Q: How does a binder grip a surface crowded with charged side chains, which water already solvates well? That is the problem at this largely helical site on a RidA family protein from Ferroplasma acidiphilum, and the binder is a nanobody.

Target sequence: MIKMHKSIVVEGLGRGGPYAHAVIAGETVYISGQTGQNENNQKDFKAQFRASMEKIEKIAESAGKSTKDIVKIGVYISDKSYFKEMNEVFGEYFKDSPPARTTLVSGFVADGILVEIDAVLH

Starting nanobody: DVQLVESGGGLVQPGGSLRLSCAASESIISHYSMAWYRQGPGEQRELVAVIYIGDYTTYADSVKGRFTISRDNAKNMVYLLMSNLRPEDTAVYYCNRRFGPPWGQGTQVTVSS

Co-folded model of the target and the binder:
């Protein structure tokens, strides 16, 4: 059986390897993990969270959706001490109908990353 | 397509104030981080202020303490309140989603003695 899907690579948005920013499979969109660290937010957890979410906003728009269409979200943080801050900023984005969520403490493939976020949209 | 229309610019003396408005054609303001940008003569467009989905705001260093971004989701409006204006604030101002569709015409702000 031939499975049809479409890879999305958003112009102007960087990638750290040979993967798409998102894949559309039917009505479902799978967004690759996004990090938000830059020269101005190296030790600022909420700033990195918001920068990651901005990338997800751009990728979702390219797939004809928005962050309100997120049904599952993965939030990976560098240390458990960020869990309270993570919940605070998460609540700013997802007040009324929160998505399913996985939260884990994890190492990252580059220095300075405090948070990485992936998402599934429907 | 969502259209964003800027207004409220004009000629103002140094130290003066202006409020810029950005009207959206659809109820999309609450779904995206929104921003104001500006482009002075011969310059690249630069980010001025951001309002995130949760209403947290950030500002370029050059405007911190003088400009305030806000939005009214019910009216589909984004605002930029500019206070204590300086000649270097002279520019065409644009509102947009952080990574959204093409730029509108903008609104001209001229700060001159």
């Amino acid at each position: 059986m031939i499975k049809m899907h479409k890879s999305i690579v958003v112009e102007g948005l960087g990638r750290g390897g040979p993967y798409a920013h998102a894949v559309i499979a039917g009505e479902t969109v799978y967004i690759s993990g996004q990090t938000g660290q830059n020269e101005n937010n190296q030790k600022d957890f909420k700033a990195q969270f918001r920068a990651s979410m901005e990338k997800i906003e751009k990728i979702a728009e390219s797939a004809g959706k928005s962050t309100k269409d997120i049904v599952k979200i993965g939030v990976y943080i560098s240390d458990k001490s960020y869990f309270k801050e993570m919940n605070e900023v998460f609540g700013e984005y997802f007040k009324d109908s929160p998505p399913a969520r996985t939260t884990l403490v994890s190492g990252f493939v580059a220095d300075g990353i405090l948070v990485e976020i992936d998402a599934v949209l429907h | 397509d969502v259209q964003l229309v800027e207004s409220g610019g004009g000629l103002v003396q140094p130290g003066g104030s202006l409020r810029l408005s950005c009207a959206a054609s659809e109820s999309i303001i609450s779904h995206y981080s929104m921003a104001w940008y500006r482009q002075g003569p011969g310059e690249q467009r630069e980010l001025v202020a951001v309002i995130y989905i949760g209403d947290y705001t950030t500002y370029a260093d050059s405007v911190k303490g003088r400009f305030t971004i806000s939005r009214d989701n019910a009216k589909n409006m984004v605002y930029l309140l500019m206070s204590n204006l300086r000649p270097e604030d002279t520019a065409v101002y644009y509102c947009n989603r952080r990574f959204g569709p093409p730029w509108g015409q903008g609104t001209q702000v001229t700060v001159s003695s």

A: It has to replace that water with well-placed polar partners and bury what nonpolar surface it can. Every structure and binding effect here is computed, not measured. Numbering is sequential along each chain, with no antibody scheme. Mutations are always in the binder, and each candidate is compared with the reference, the best design so far.

Q: Is a candidate with G to F at position 54, F to R at 99, G to R at 100 and P to K at 101 expected to keep, gain or lose binding?

A: It is likely to lose binding. In CDR3, F99 lies against target E54 and K58, while G100 and P101 only graze target E61. The added positive charge might seem to suit those glutamates, but no reliable pose emerges, so the new contacts are unknown.

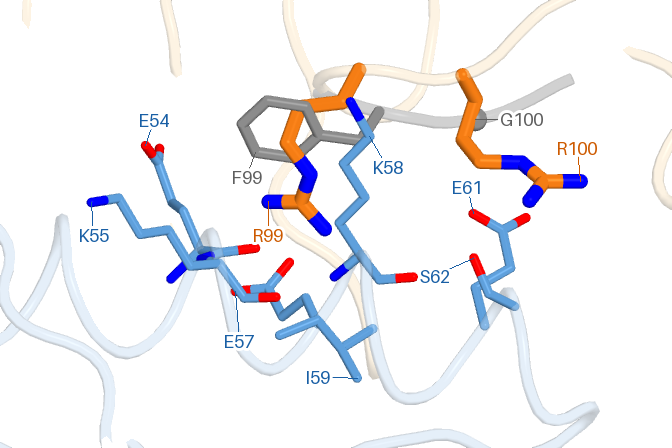
F to R at 99 and G to R at 100 on the earlier pose, with old side chains gray, new ones orange and target residues, including E54, K58 and E61, blue. Here and below, any dashes link polar atoms that lie close in one sampled model; the text follows the consensus of the predictions, so the two can differ.

Q: Would I to F at position 53 with Y to L at 56 help or hurt?

A: Hurt, by prediction. These CDR2 residues rest on the target, I53 on E57 and Y93, and Y56 on R50. The candidate has no dependable placement; phenylalanine may be too bulky, or leucine a poor substitute for a ring beside arginine.

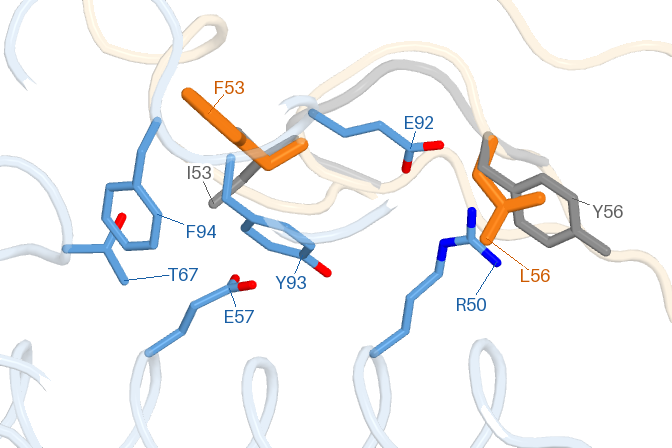
I to F at 53 and Y to L at 56, overlaid near target R50, E57 and Y93.

Q: True or false: S to F at position 33, Y to S at 52, I to L at 53 and G to S at 100 would favor binding.

A: False; they are predicted to disfavor it. S33 in CDR1 hydrogen-bonds to target E57, which a phenylalanine side chain cannot do, and serine at 52 gives up the ring covering target R50 and E54. Either could explain the uncertain pose.

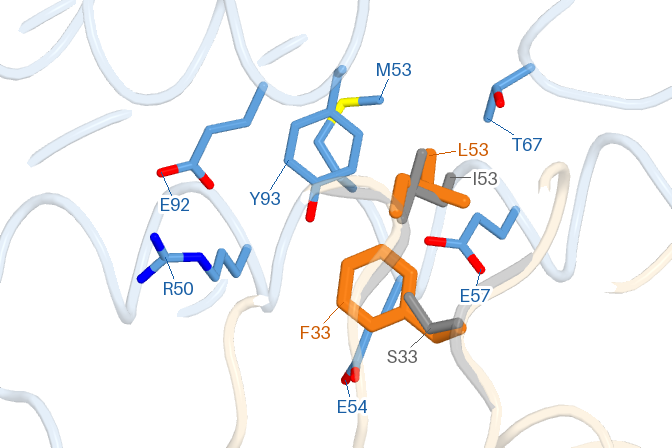
I to L at 53 and S to F at 33, overlaid near target E54, E57 and Y93.

Q: What follows from S to K at position 33, I to L at 53, Y to W at 56 and R to E at 98?

A: Predicted binding becomes weaker. R98 forms a salt bridge with target E54, so glutamate there plausibly turns attraction into repulsion. With several changes and no settled pose, that remains an inference.

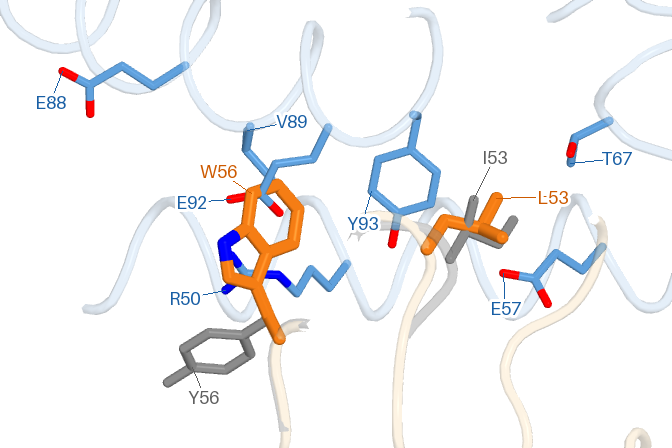
I to L at 53 and Y to W at 56, overlaid near target R50, E57 and Y93.

Q: Should Y to A at position 32, I to T at 53, Y to F at 56 and F to W at 99 keep, gain or lose binding?

A: A loss is expected, with no trustworthy pose. Alanine removes the ring that meets target S66, threonine makes the contact with target Y93 more polar, and tryptophan needs more room beside target E54 and K58.

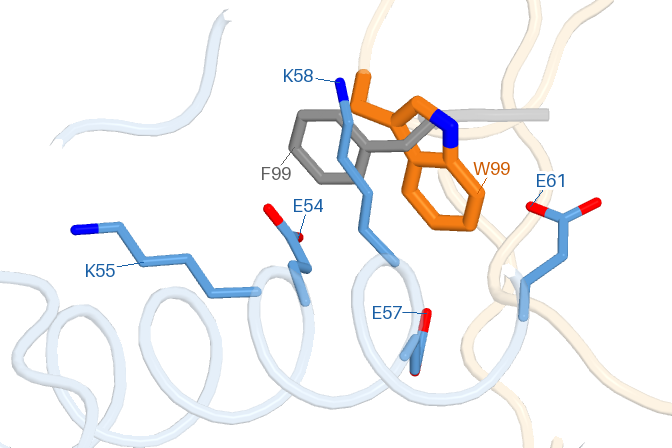
F to W at 99, near target E54, E57 and K58.

Q: Do S to E at position 33, Y to D at 52 and F to Q at 99 help or hurt?

A: They hurt in the model, which cannot place the candidate firmly. S33 faces target E57 and Y52 touches target E54, so both new carboxylates would probably meet like charges.

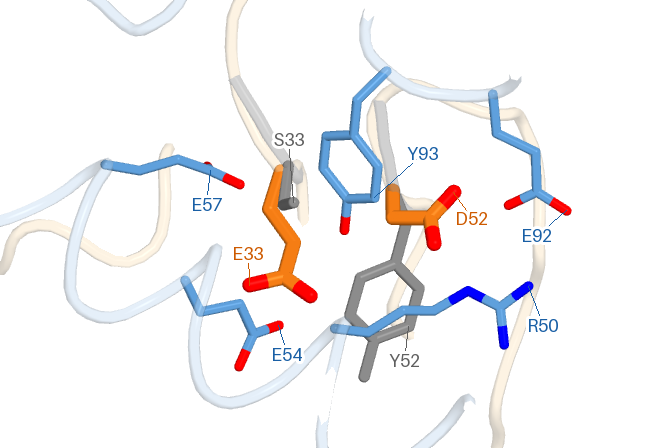
Y to D at 52 and S to E at 33, overlaid near target R50, E54 and E57.

Q: True or false: H to E at position 31, I to L at 53 and Y to Q at 56 would favor binding.

A: False; weaker binding is predicted. H31 leans on target K68, which looks like a partner for glutamate, but target D69 is next door and could repel it. The pose is too uncertain to tell.

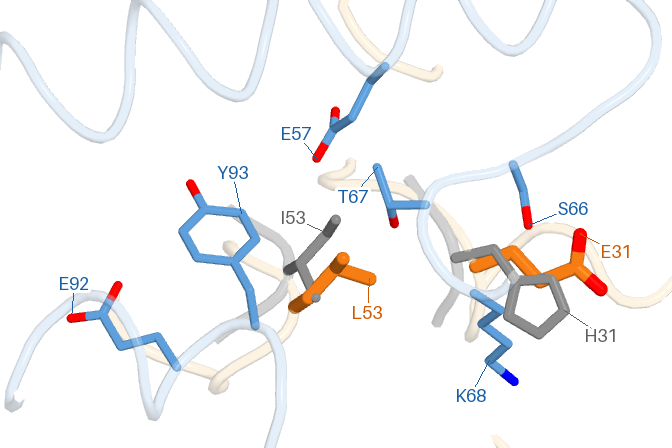
I to L at 53 and H to E at 31, near target E57, K68 and Y93.

Q: What do Y to R at position 56 and R to L at 98 do to binding?

A: Modelled binding weakens, and no clear pose is found. Leucine cannot keep the salt bridge to target E54, and arginine at 56 would bring positive charge up to target R50.

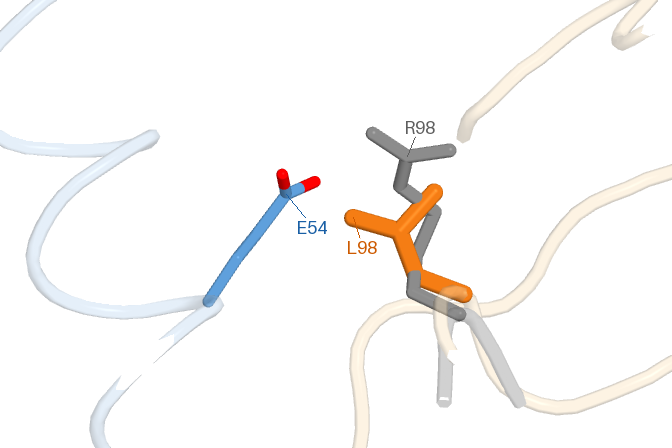
R to L at 98, overlaid near target E54.

Q: Is binding likely to hold, rise or fall with G to F at position 54, F to Y at 99 and G to R at 100?

A: It is likely to fall. Binder G54 only brushes target E92, and G100 target E61. Large side chains might crowd these spots or restrict the loops, but without a credible pose the contacts offer no explanation.

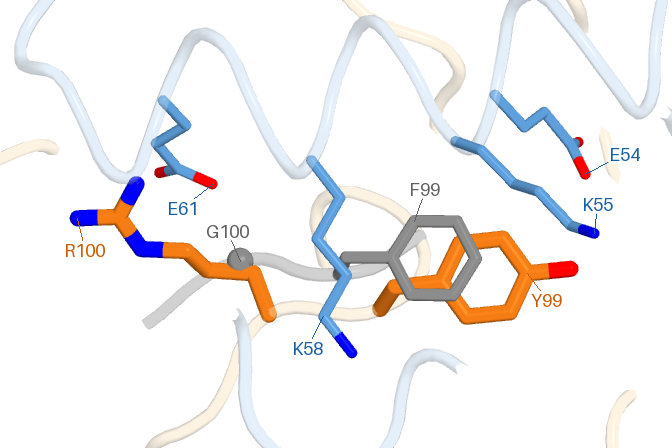
F to Y at 99 and G to R at 100, overlaid near target E54, K58 and E61.

Q: Would S to D at position 33, Y to F at 52, I to N at 53 and G to R at 100 help or hurt?

A: They are expected to hurt, and the placement is doubtful. Aspartate would confront target E57 where serine offers a hydrogen bond, and asparagine is less suited than isoleucine to the ring of target Y93.

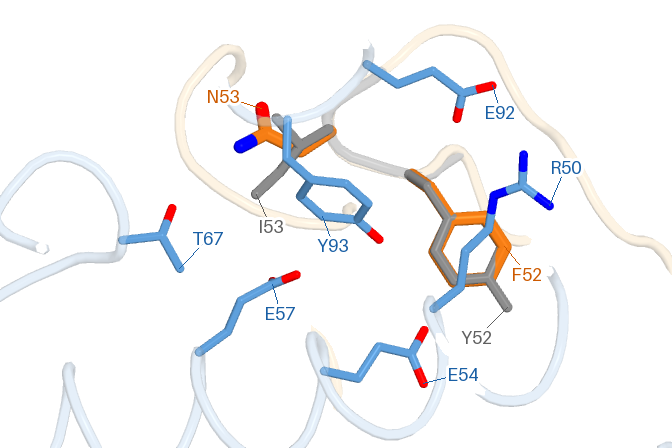
Y to F at 52 and I to N at 53, overlaid near target R50, E54 and Y93.

Q: True or false: S to E at position 33, Y to F at 52 and P to R at 101 would favor binding.

A: False; the prediction goes against them and yields no firm pose. Phenylalanine keeps the ring at 52 and P101 has little contact to lose, so an acid facing target E57 is again a suspect, though never tested alone.

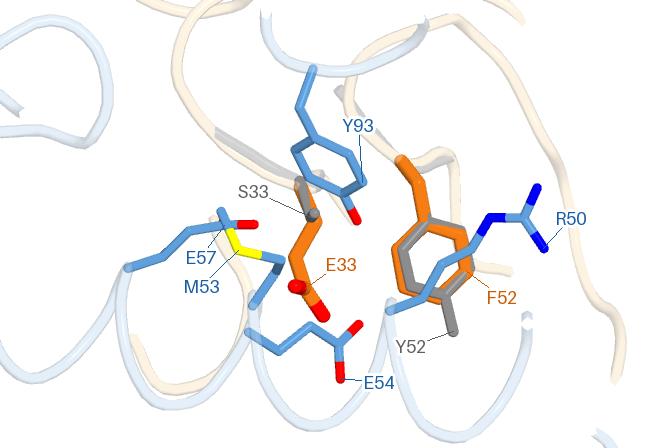
Y to F at 52 and S to E at 33, overlaid near target R50, E54 and E57.

Q: What is the consequence of H to R at position 31, Y to H at 32, I to V at 53 and G to S at 54?

A: Predicted binding becomes stronger, and this candidate is the new reference. R31 keeps the contact with target K68 and adds a hydrogen bond to target S66 and a salt bridge to target D69. H32 trades packing on target S66 for a hydrogen bond to target E61. V53 leaves target E57 but stays on Y93, while S54 settles against target E92 and Y93.

Elsewhere, D55 pairs with target K95, F99 reaches target E57, and Y52 leaves target R50. Better pairing with the target's acids is a plausible cause, but no single mutation can take the credit.

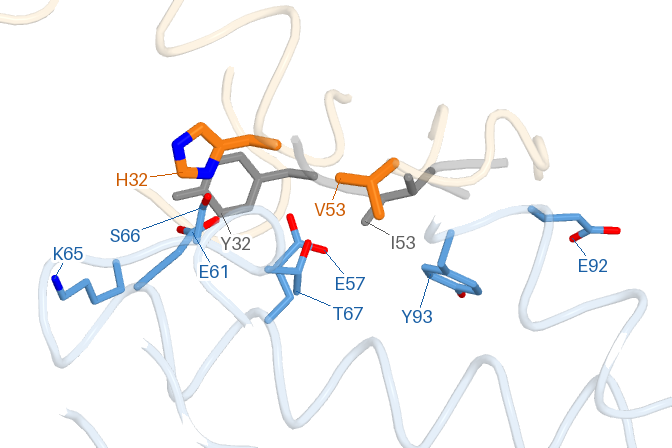
I to V at 53 and Y to H at 32, near target E57, E61, S66 and Y93.

Q: Are R to Y at position 31 and D to N at 55 expected to keep, gain or lose binding?

A: They are likely to lose a great deal, and the pose becomes unreliable. Each removes a charge from a salt bridge, R31's with target D69 and D55's with target K95. Their shares cannot be separated.

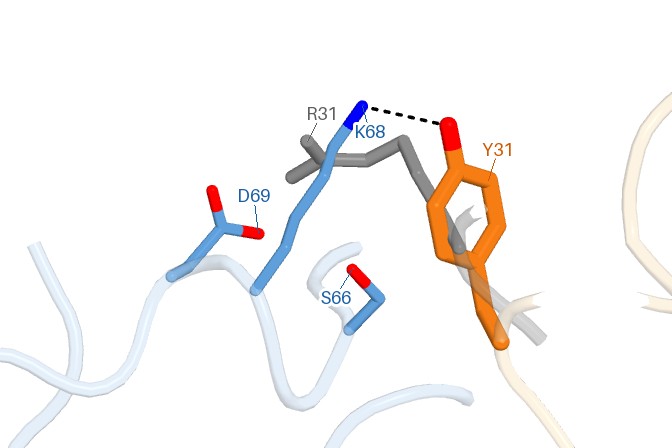
R to Y at 31, near target S66, K68 and D69.

Q: Would S to G at position 30, Y to L at 52 and P to K at 101 help or hurt?

A: Help, by prediction, so all three enter the reference. Y52 had packed against and hydrogen-bonded to target E54; L52 instead lies on target Y93, a natural partner for a nonpolar side chain. Position 30 still only skims target K68, and 101 has no lasting contact.

Nearby, V53 moves from target Y93 to K68, H32 adds packing on target S66, R31 now bonds to S66 through backbone, and S33 loses its backbone bond to target E57. The gain may reflect this overall reseating.

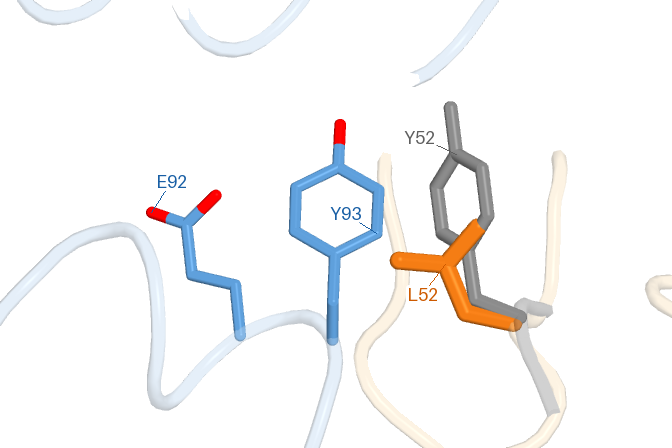
Y to L at 52, with the old binder laid onto the new pose, near target E92 and Y93.

Q: True or false: S to D at position 54 with Y to R at 56 would favor binding.

A: False; a large loss is predicted, with no convincing pose. In this reference, S54 hydrogen-bonds to the backbone of target E92 and touches target Y93, while Y56 both rests on and hydrogen-bonds to E92. Aspartate would put negative charge beside that acid, and arginine apparently does not compensate.

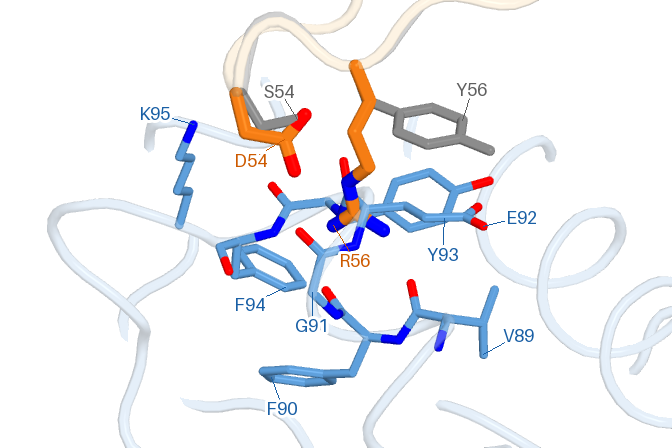
Y to R at 56 and S to D at 54, overlaid near target E92, Y93 and K95.

Q: What results from I to S at position 28, R to H at 31, H to Y at 32 and L to Y at 52?

A: Computed binding becomes much weaker, and the placement is unresolved. I28 has no regular target contact. The other mutations restore starting residues, probably sacrificing R31's salt bridge to target D69, H32's hydrogen bond to target E61 and L52's fit on target Y93.

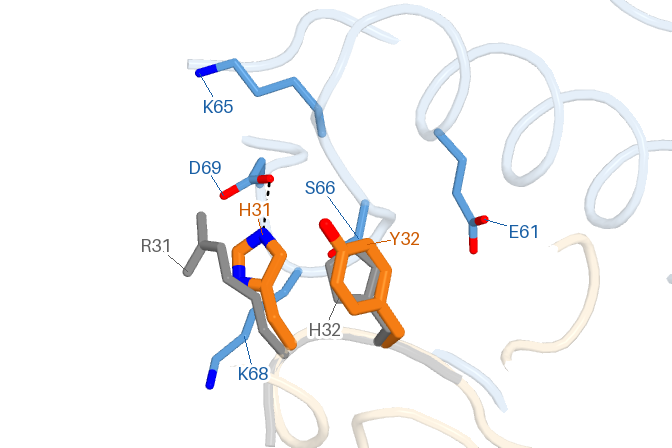
R to H at 31 and H to Y at 32, near target E61, S66 and D69.

Q: Should L to A at position 52, S to N at 54 and Y to T at 56 keep, gain or lose binding?

A: A large loss is expected, without a well-defined pose. Alanine and threonine are probably too short to reach target Y93 and E92 as their predecessors do, and asparagine may not reproduce serine's bond to the target backbone.

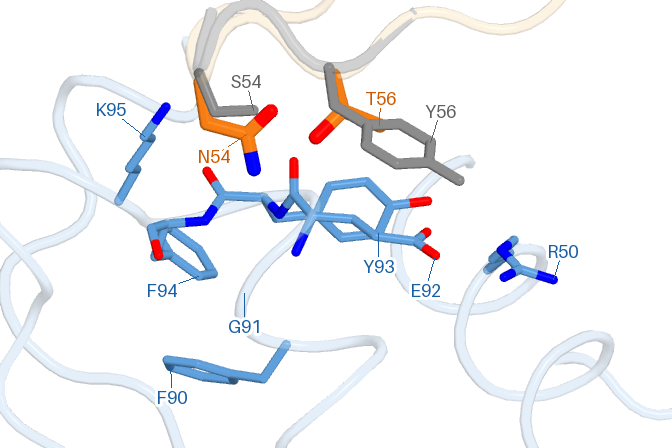
S to N at 54 and Y to T at 56, overlaid near target E92 and Y93.

Q: Do I to V at position 29 and D to G at 55 help or hurt?

A: They help in the model, and both join the reference. Neither position touches the target consistently before or after, D55's bridge to target K95 having already lapsed. The contacts do not explain the gain; a change in loop shape is one possibility.

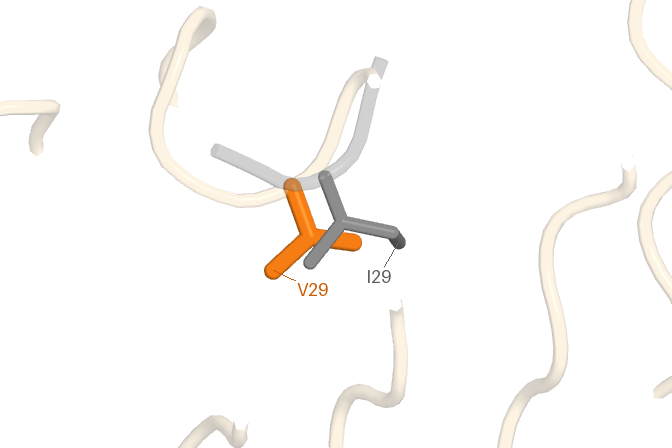
I to V at 29, with no target residue close enough to draw.

Q: Which design is best overall?

A: That last candidate. It is predicted to bind far better than the start, with moderate confidence in its interface.

Final nanobody: DVQLVESGGGLVQPGGSLRLSCAASESIVGRHSMAWYRQGPGEQRELVAVILVSGYTTYADSVKGRFTISRDNAKNMVYLLMSNLRPEDTAVYYCNRRFGKPWGQGTQVTVSS

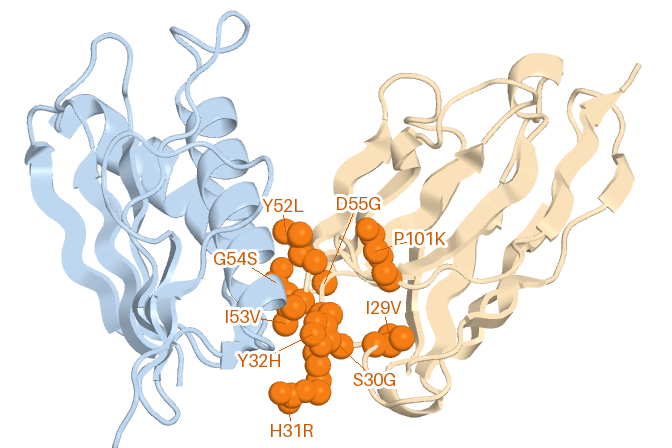
The whole final complex, target pale blue and binder pale orange, with side chains that differ from the start as orange spheres.

Q: What does this target want from a binder?

A: The predictions favor cations and hydrogen-bond donors facing its acids. In CDR1, that means R31 for target D69, H32 for E61 and a small S33 for E57. In CDR3, R97 and R98 pair with target E61 and E54, while F99 covers target E54, E57 and K58. In CDR2, they favor compact nonpolar residues, L52 on target Y93 and V53 on K68, with the hydroxyl-bearing S54 and Y56 bonding to target E92.

They disfavor acids at binder positions 31, 33, 52, 54 and 98, bulk at 33 and 54, arginine at 100, and the replacements tried for Y56 and F99. Because mutations always came in groups, these preferences are inferred from combinations.